Student: What is the target, and where does the binder sit?

Tutor: It is a DUF7811 domain-containing protein from Chlamydomonadales, possibly just one domain of it. The site is mainly a strand near its C-terminus, with the tail beyond and a nearby helix. All structures and binding effects here are computational predictions, not experimental measurements.

Student: The target sequence is: MHRKQLVRPMPTWEEQSLCIGATFSVAATNGMDDTRRVSIEGFCQSVDYLFASVQDALESDLGGEVLMHERQIKSGLHEVLKLTVAVPFLFGVPPQLEVLNEAIRTGGGIVDRVRHVWLIQAGSGL

The starting design, a 63-residue minibinder, is: PVEVNVTEEQSRKIAKVLAKERDDAEIIRKLNEILGTDFPPPPPGSSNEGDPIVIKSDTYYNQ

How do they meet?

Tutor: The binder's second strand pairs with the target strand, which spans I110 to G123, while its helices cover target W118, I120 and A122. Every mutation is in the binder, and any residue numbered above 63 is the target's.

Student: In the first round, does S57Y enhance affinity over the starting design?

Tutor: Yes, predicted affinity is enhanced. S57, on the pairing strand, makes a backbone hydrogen bond with target H116. Tyrosine keeps it and also packs against the histidine, probably covering surface that serine is too small to reach. This becomes the running best.

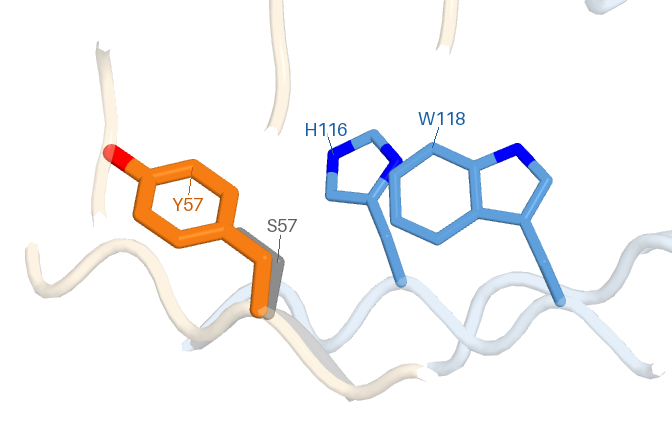
S57Y near target H116 and W118, with the old side chain gray, the new one orange and target residues blue. These views use one predicted model apiece and draw its polar contacts as dashes; the text follows the consensus of the predictions, so the two can differ.

Student: How does the P42H variant bind compared with the running best?

Tutor: More weakly, by prediction. Loop residue P42 rests against target A122, whereas histidine only grazes it, and binder P40 stops packing against G123. Proline's rigid ring may hold this loop in shape, so it stays.

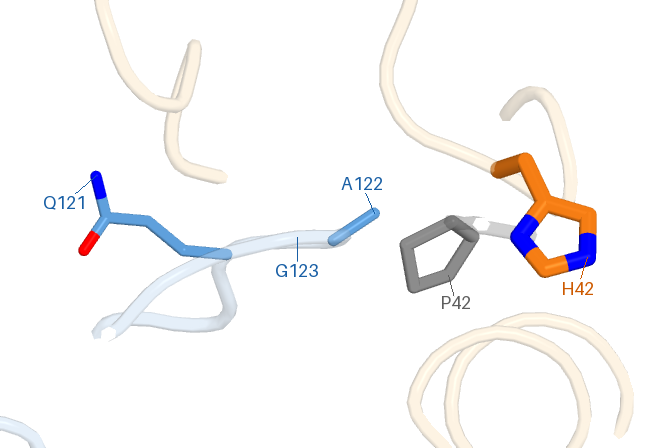
P42H near target Q121, A122 and G123.

Student: Does L18Y/E49M/G50M/I53F make the binder stick better?

Tutor: No, predicted binding is far worse, and no reliable complex emerges. Previously, L18 in the first helix met target W118, loop residues E49 and G50 lay by Q121, and strand residue I53 paired with I120 and touched A122. Crowding or lost glycine flexibility could be responsible, but the causes cannot be separated.

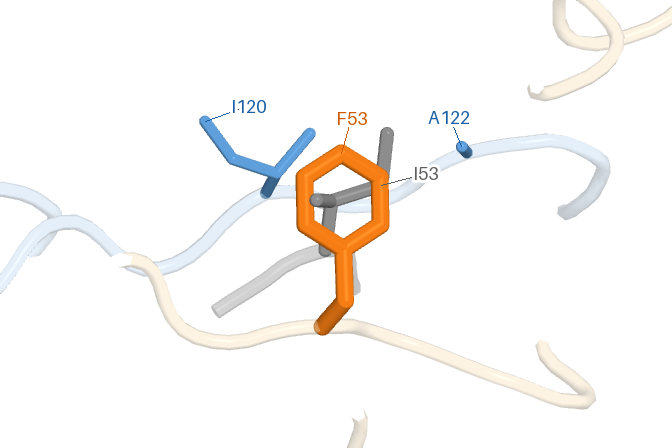
I53F near target I120 and A122.

Student: What does P42D/I53P/I55F do to complex formation?

Tutor: It is predicted to be strongly disfavoured, with no trustworthy placement of the binder. P42 had touched target A122, while I53 and I55 paired with I120 and W118. Proline lacks a backbone NH to donate, making I53P a plausible suspect, though it is not tested alone.

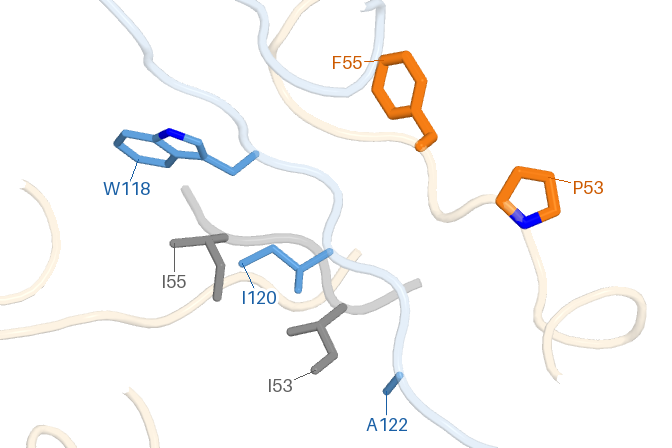
I55F and I53P near target W118, I120 and A122, with the variant laid onto the earlier design's pose.

Student: Plainly, does E49M/Y57F/Y61D help or harm?

Tutor: It harms predicted binding greatly. M49 packs against target Q121, and F57 adds W118 to its H116 contact. Loop residue 61 gains a salt bridge to R105 but loses its V114 packing and backbone bond with D112. Binder P40 also lets go of G123, and I28 shifts from A122 to Q121. Loosening at both ends may outweigh the gains.

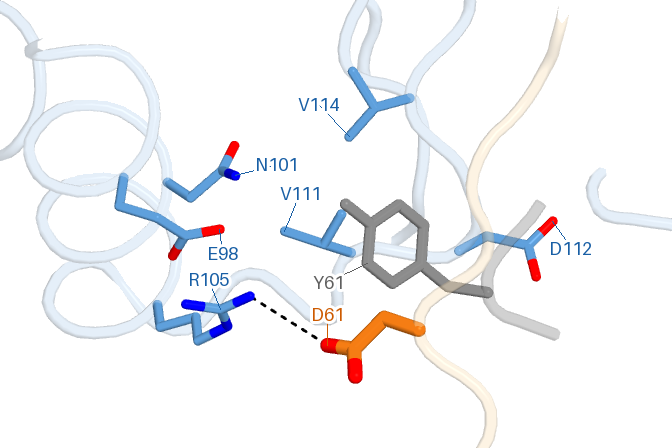
Y61D near target E98, N101, R105, V111, D112 and V114.

Student: Does Y60D enhance affinity over the running best?

Tutor: No, predicted affinity is greatly diminished. Y60, just past the strand, lies against target R113, and aspartate replaces that packing with a salt bridge. An aromatic ring can cover arginine's flat guanidinium group and long chain, which an exposed charge pair apparently cannot make up for. Y60 stays.

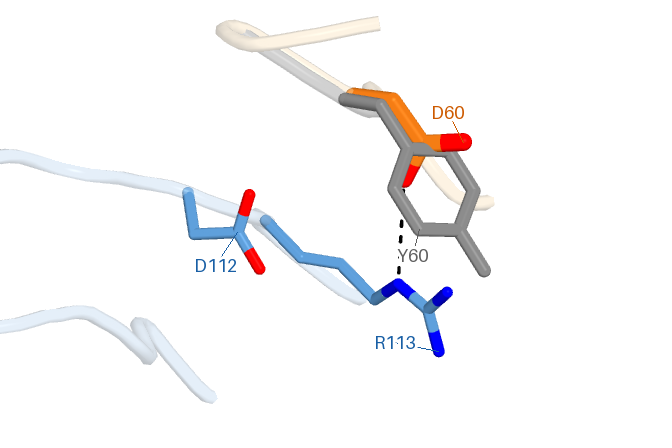
Y60D near target D112 and R113.

Student: How does the P41E/N48Q/I55Q/N62F variant bind by comparison?

Tutor: Far more weakly in the prediction, and in a different pose. Loop positions 41 and 48 lose their faint contacts with target G123 and Q121. Position 55 leaves W118 and only brushes target D33, while 62 moves from D112 to P88. A polar glutamine may suit the W118 surface poorly, but it is not isolated.

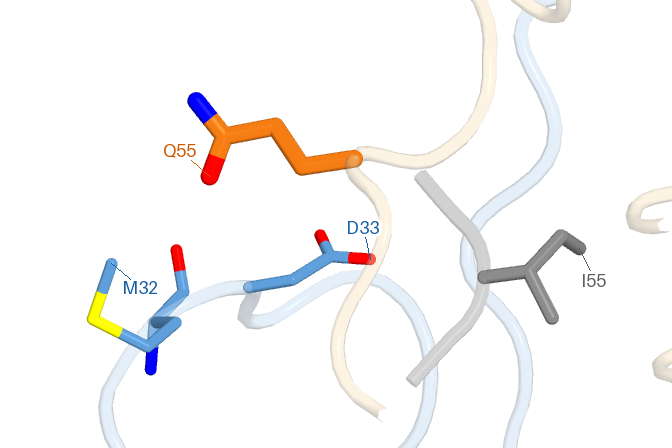
I55Q near target M32 and D33, with the old binder laid onto the new pose.

Student: Does S46Y make the binder stick better?

Tutor: No, predicted binding stays roughly where it was. Neither serine nor tyrosine at this loop position keeps contact with the target, so the ring seems to have nothing to cover. The running best stands.

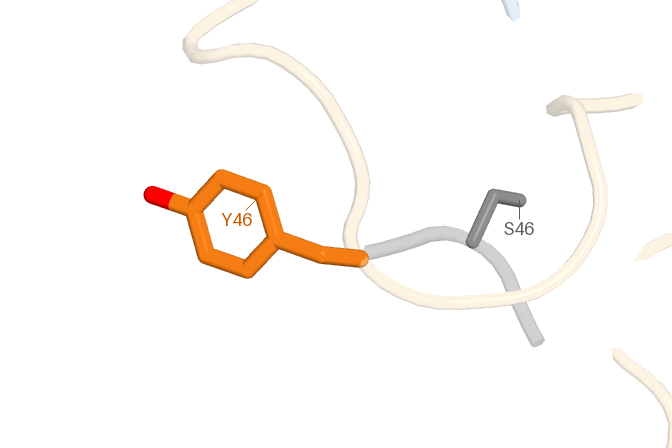
S46Y, with no target residue close enough to be drawn.

Student: What is the effect of S11I/P40Y/N48T on complex formation?

Tutor: It is predicted to be strongly disfavoured. Yet I11, in the first helix, packs against target W118 where serine hardly reached. Y40 keeps proline's G123 contacts and adds G125, and T48 turns a faint touch on Q121 into a hydrogen bond. These contacts do not explain the loss.

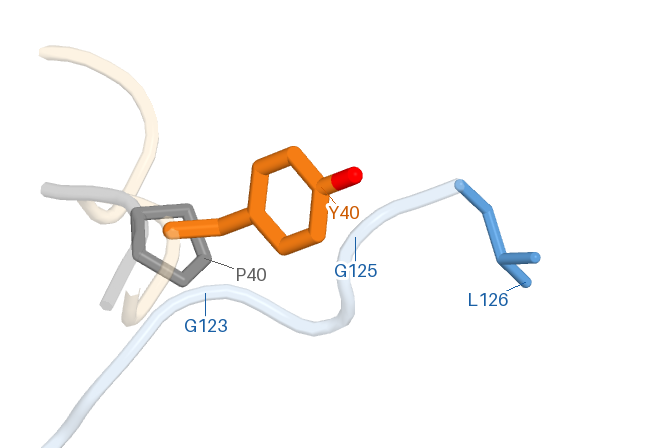
P40Y near target G123, G125 and L126.

Student: Does N62V help or harm?

Tutor: Neither, really, in the prediction. N62, near the binder's end, rests against target D112, and valine makes no lasting contact. That packing seems to contribute little, and the running best is unchanged.

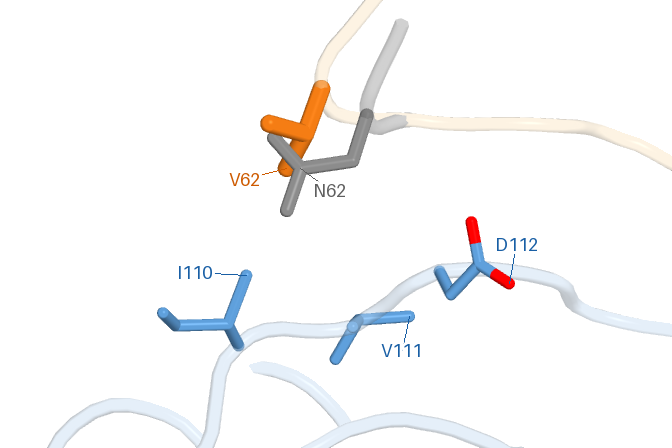
N62V near target I110, V111 and D112.

Student: Does S11A/E49L/I55L show enhanced affinity?

Tutor: No, predicted affinity is comparable. A11 and L49 settle against target W118 and Q121, which their predecessors only skimmed. L55 keeps isoleucine's pairing and packing with W118 and also reaches I120. These nonpolar replacements are tolerated together, but are not carried forward.

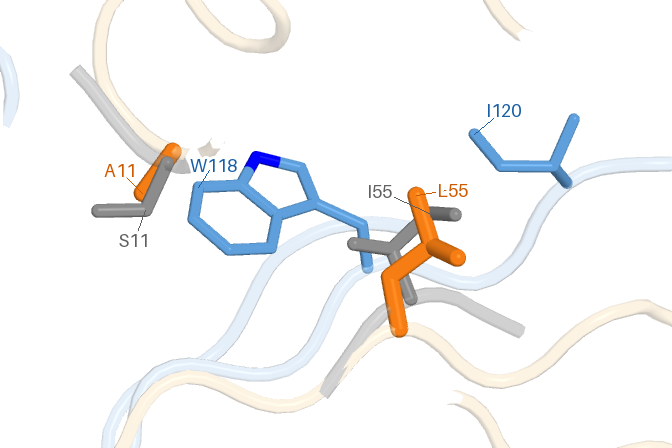
I55L and S11A near target W118 and I120.

Student: How does A19I/I27V/E49D/Y61F compare with the running best?

Tutor: It is predicted to bind more weakly. Helix position 19 stays clear of the target, helix position 27 still grazes I120, and 49 trades a faint contact with Q121 for one with S124. F61 retains tyrosine's contacts and adds packing against D112. Nothing there clearly accounts for the decline.

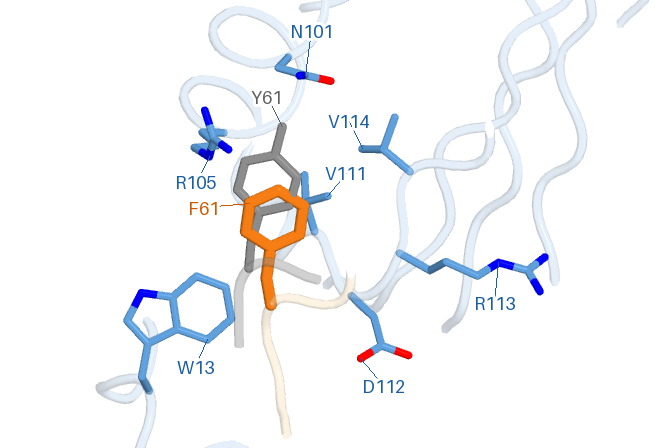
Y61F near target W13, N101, R105, V111, D112, R113 and V114.

Student: Does I55F alone make the binder stick better?

Tutor: No, it makes predicted binding worse. Phenylalanine keeps the backbone bond and packing with target W118 and adds I120, while binder I14, N48 and P52 gain contacts too. The ring may fit awkwardly where a smaller aliphatic side chain sits comfortably, though the contacts do not show this. I55 stays.

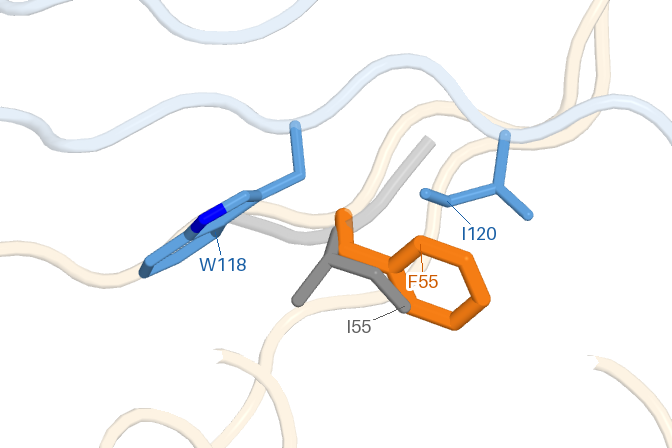
I55F near target W118 and I120.

Student: What does I55V/K56R/T59E/Y61P do to complex formation?

Tutor: It is predicted to be favoured. V55 preserves the contacts with target W118, and branched valine suits a strand. R56 packs against R115, although, like lysine, it shares that residue's charge. E59 keeps the backbone bond with V114 and adds a hydrogen bond to H116, whose ring can donate to a carboxylate. P61 retains only V111, giving up V114 and the D112 backbone bond. The credit is shared, and all four enter the running best.

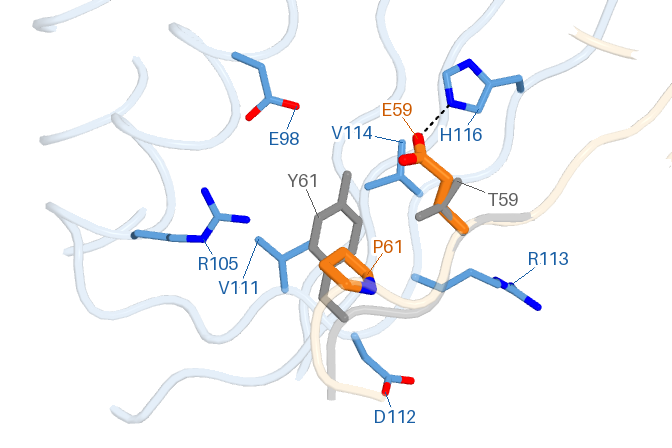
Y61P and T59E near target E98, R105, V111, D112, R113, V114 and H116.

Student: Does N5D/L18M/I28Q help or harm?

Tutor: It harms predicted binding. Position 5, in the first strand, stays away from the target, and M18 covers W118 and I120 as leucine did. In the second helix, I28 had packed against Q121 and A122, but glutamine only brushes A122 and G123. Binder P40 also loses its hold on G123, though P42 now touches it. Looser packing here may be the cause.

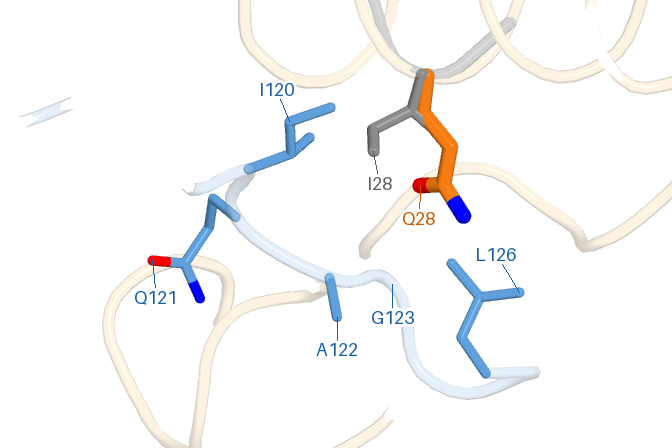
I28Q near target I120, Q121, A122, G123 and L126.

Student: Does I28Q/S46Y/S47Y enhance affinity?

Tutor: No, predicted affinity is greatly diminished, and the binder finds no dependable pose. Neither loop serine had a steady target contact, whereas I28 lay against Q121 and A122. S46Y alone was neutral earlier, which suggests the other mutations or their combination.

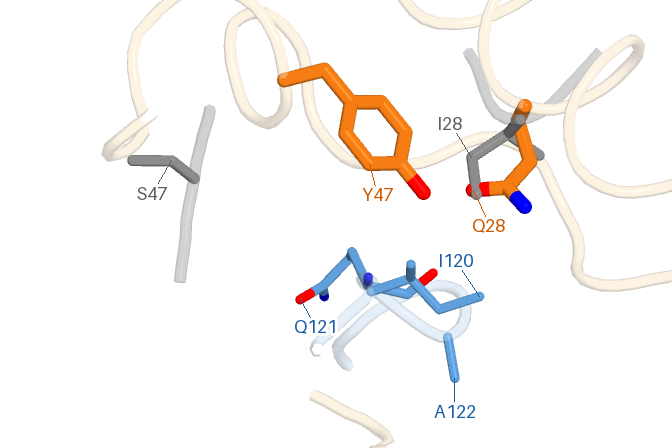
I28Q and S47Y near target I120, Q121 and A122.

Student: How does the variant with only I28Q bind?

Tutor: Far more weakly than the running best, by prediction. The packing against target Q121 and A122 shrinks to a faint touch on A122, and binder I14 takes over from S11 against W118. A polar amide probably cannot replace isoleucine's snug nonpolar surface. All the I28Q variants are predicted to lose, by differing amounts, and I28 stays.

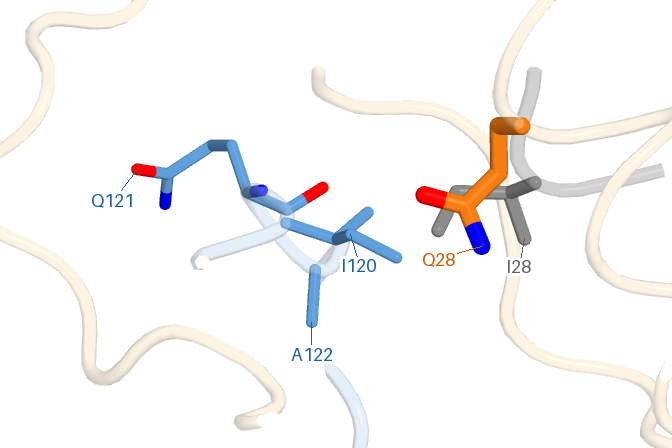
I28Q near target I120, Q121 and A122.

Student: Does S11A/P52L/I53V make the binder stick better?

Tutor: Yes, it improves predicted binding. A11 meets target W118 as serine did. At the start of the pairing strand, L52 packs against Q121, where proline only skimmed L119 and I120. V53 keeps its backbone bond with I120 but leaves A122. Binder I28 now reaches I120, and D51 makes backbone bonds with A122 and G123. Removing proline may let the pairing extend, though no mutation is isolated. All three are kept.

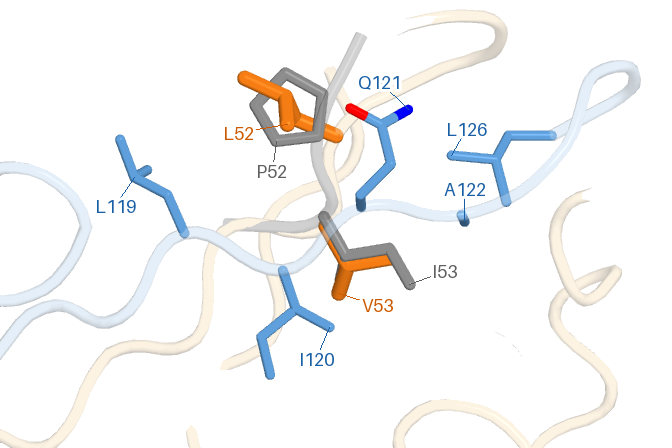
I53V and P52L near target L119, I120, Q121, A122 and L126.

Student: Which design is best overall?

Tutor: That one, carrying S11A/P52L/I53V/I55V/K56R/S57Y/T59E/Y61P. It is predicted to bind far better than the start, with a confidently modelled interface.

Its sequence is: PVEVNVTEEQARKIAKVLAKERDDAEIIRKLNEILGTDFPPPPPGSSNEGDLVVVRYDEYPNQ

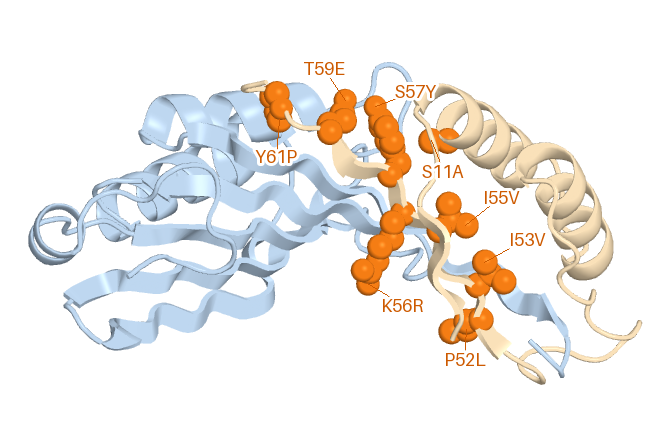
The whole final complex, with the target pale blue, the binder pale orange and side chains that differ from the start as orange spheres.

Student: So what does this target want from a binder?

Tutor: The predictions favour a long paired strand, with binder 51, 53, 55, 57 and 59 bonding to the target backbone from G123 back to V114. They favour compact aliphatic side chains at 53 and 55, tyrosine at 57 against H116, and tyrosine at 60 against R113. The best design also has leucine at 52 against Q121, aspartate at 58 for R115 and glutamate at 59 for H116, none tested alone.

Around the strand, they favour nonpolar cover: A11, L18, L31 and especially I28 over target W118 and I120 to A122, with P40 and P42 beside G123 and A122. Binder positions 46 and 62 look more forgiving.

They argue against glutamine at 28, histidine at 42, phenylalanine at 55 and aspartate at 60, and less certainly against proline at 53 or glutamine at 55. Extra contacts or a new salt bridge are not enough to raise predicted affinity, particularly when they cost existing packing.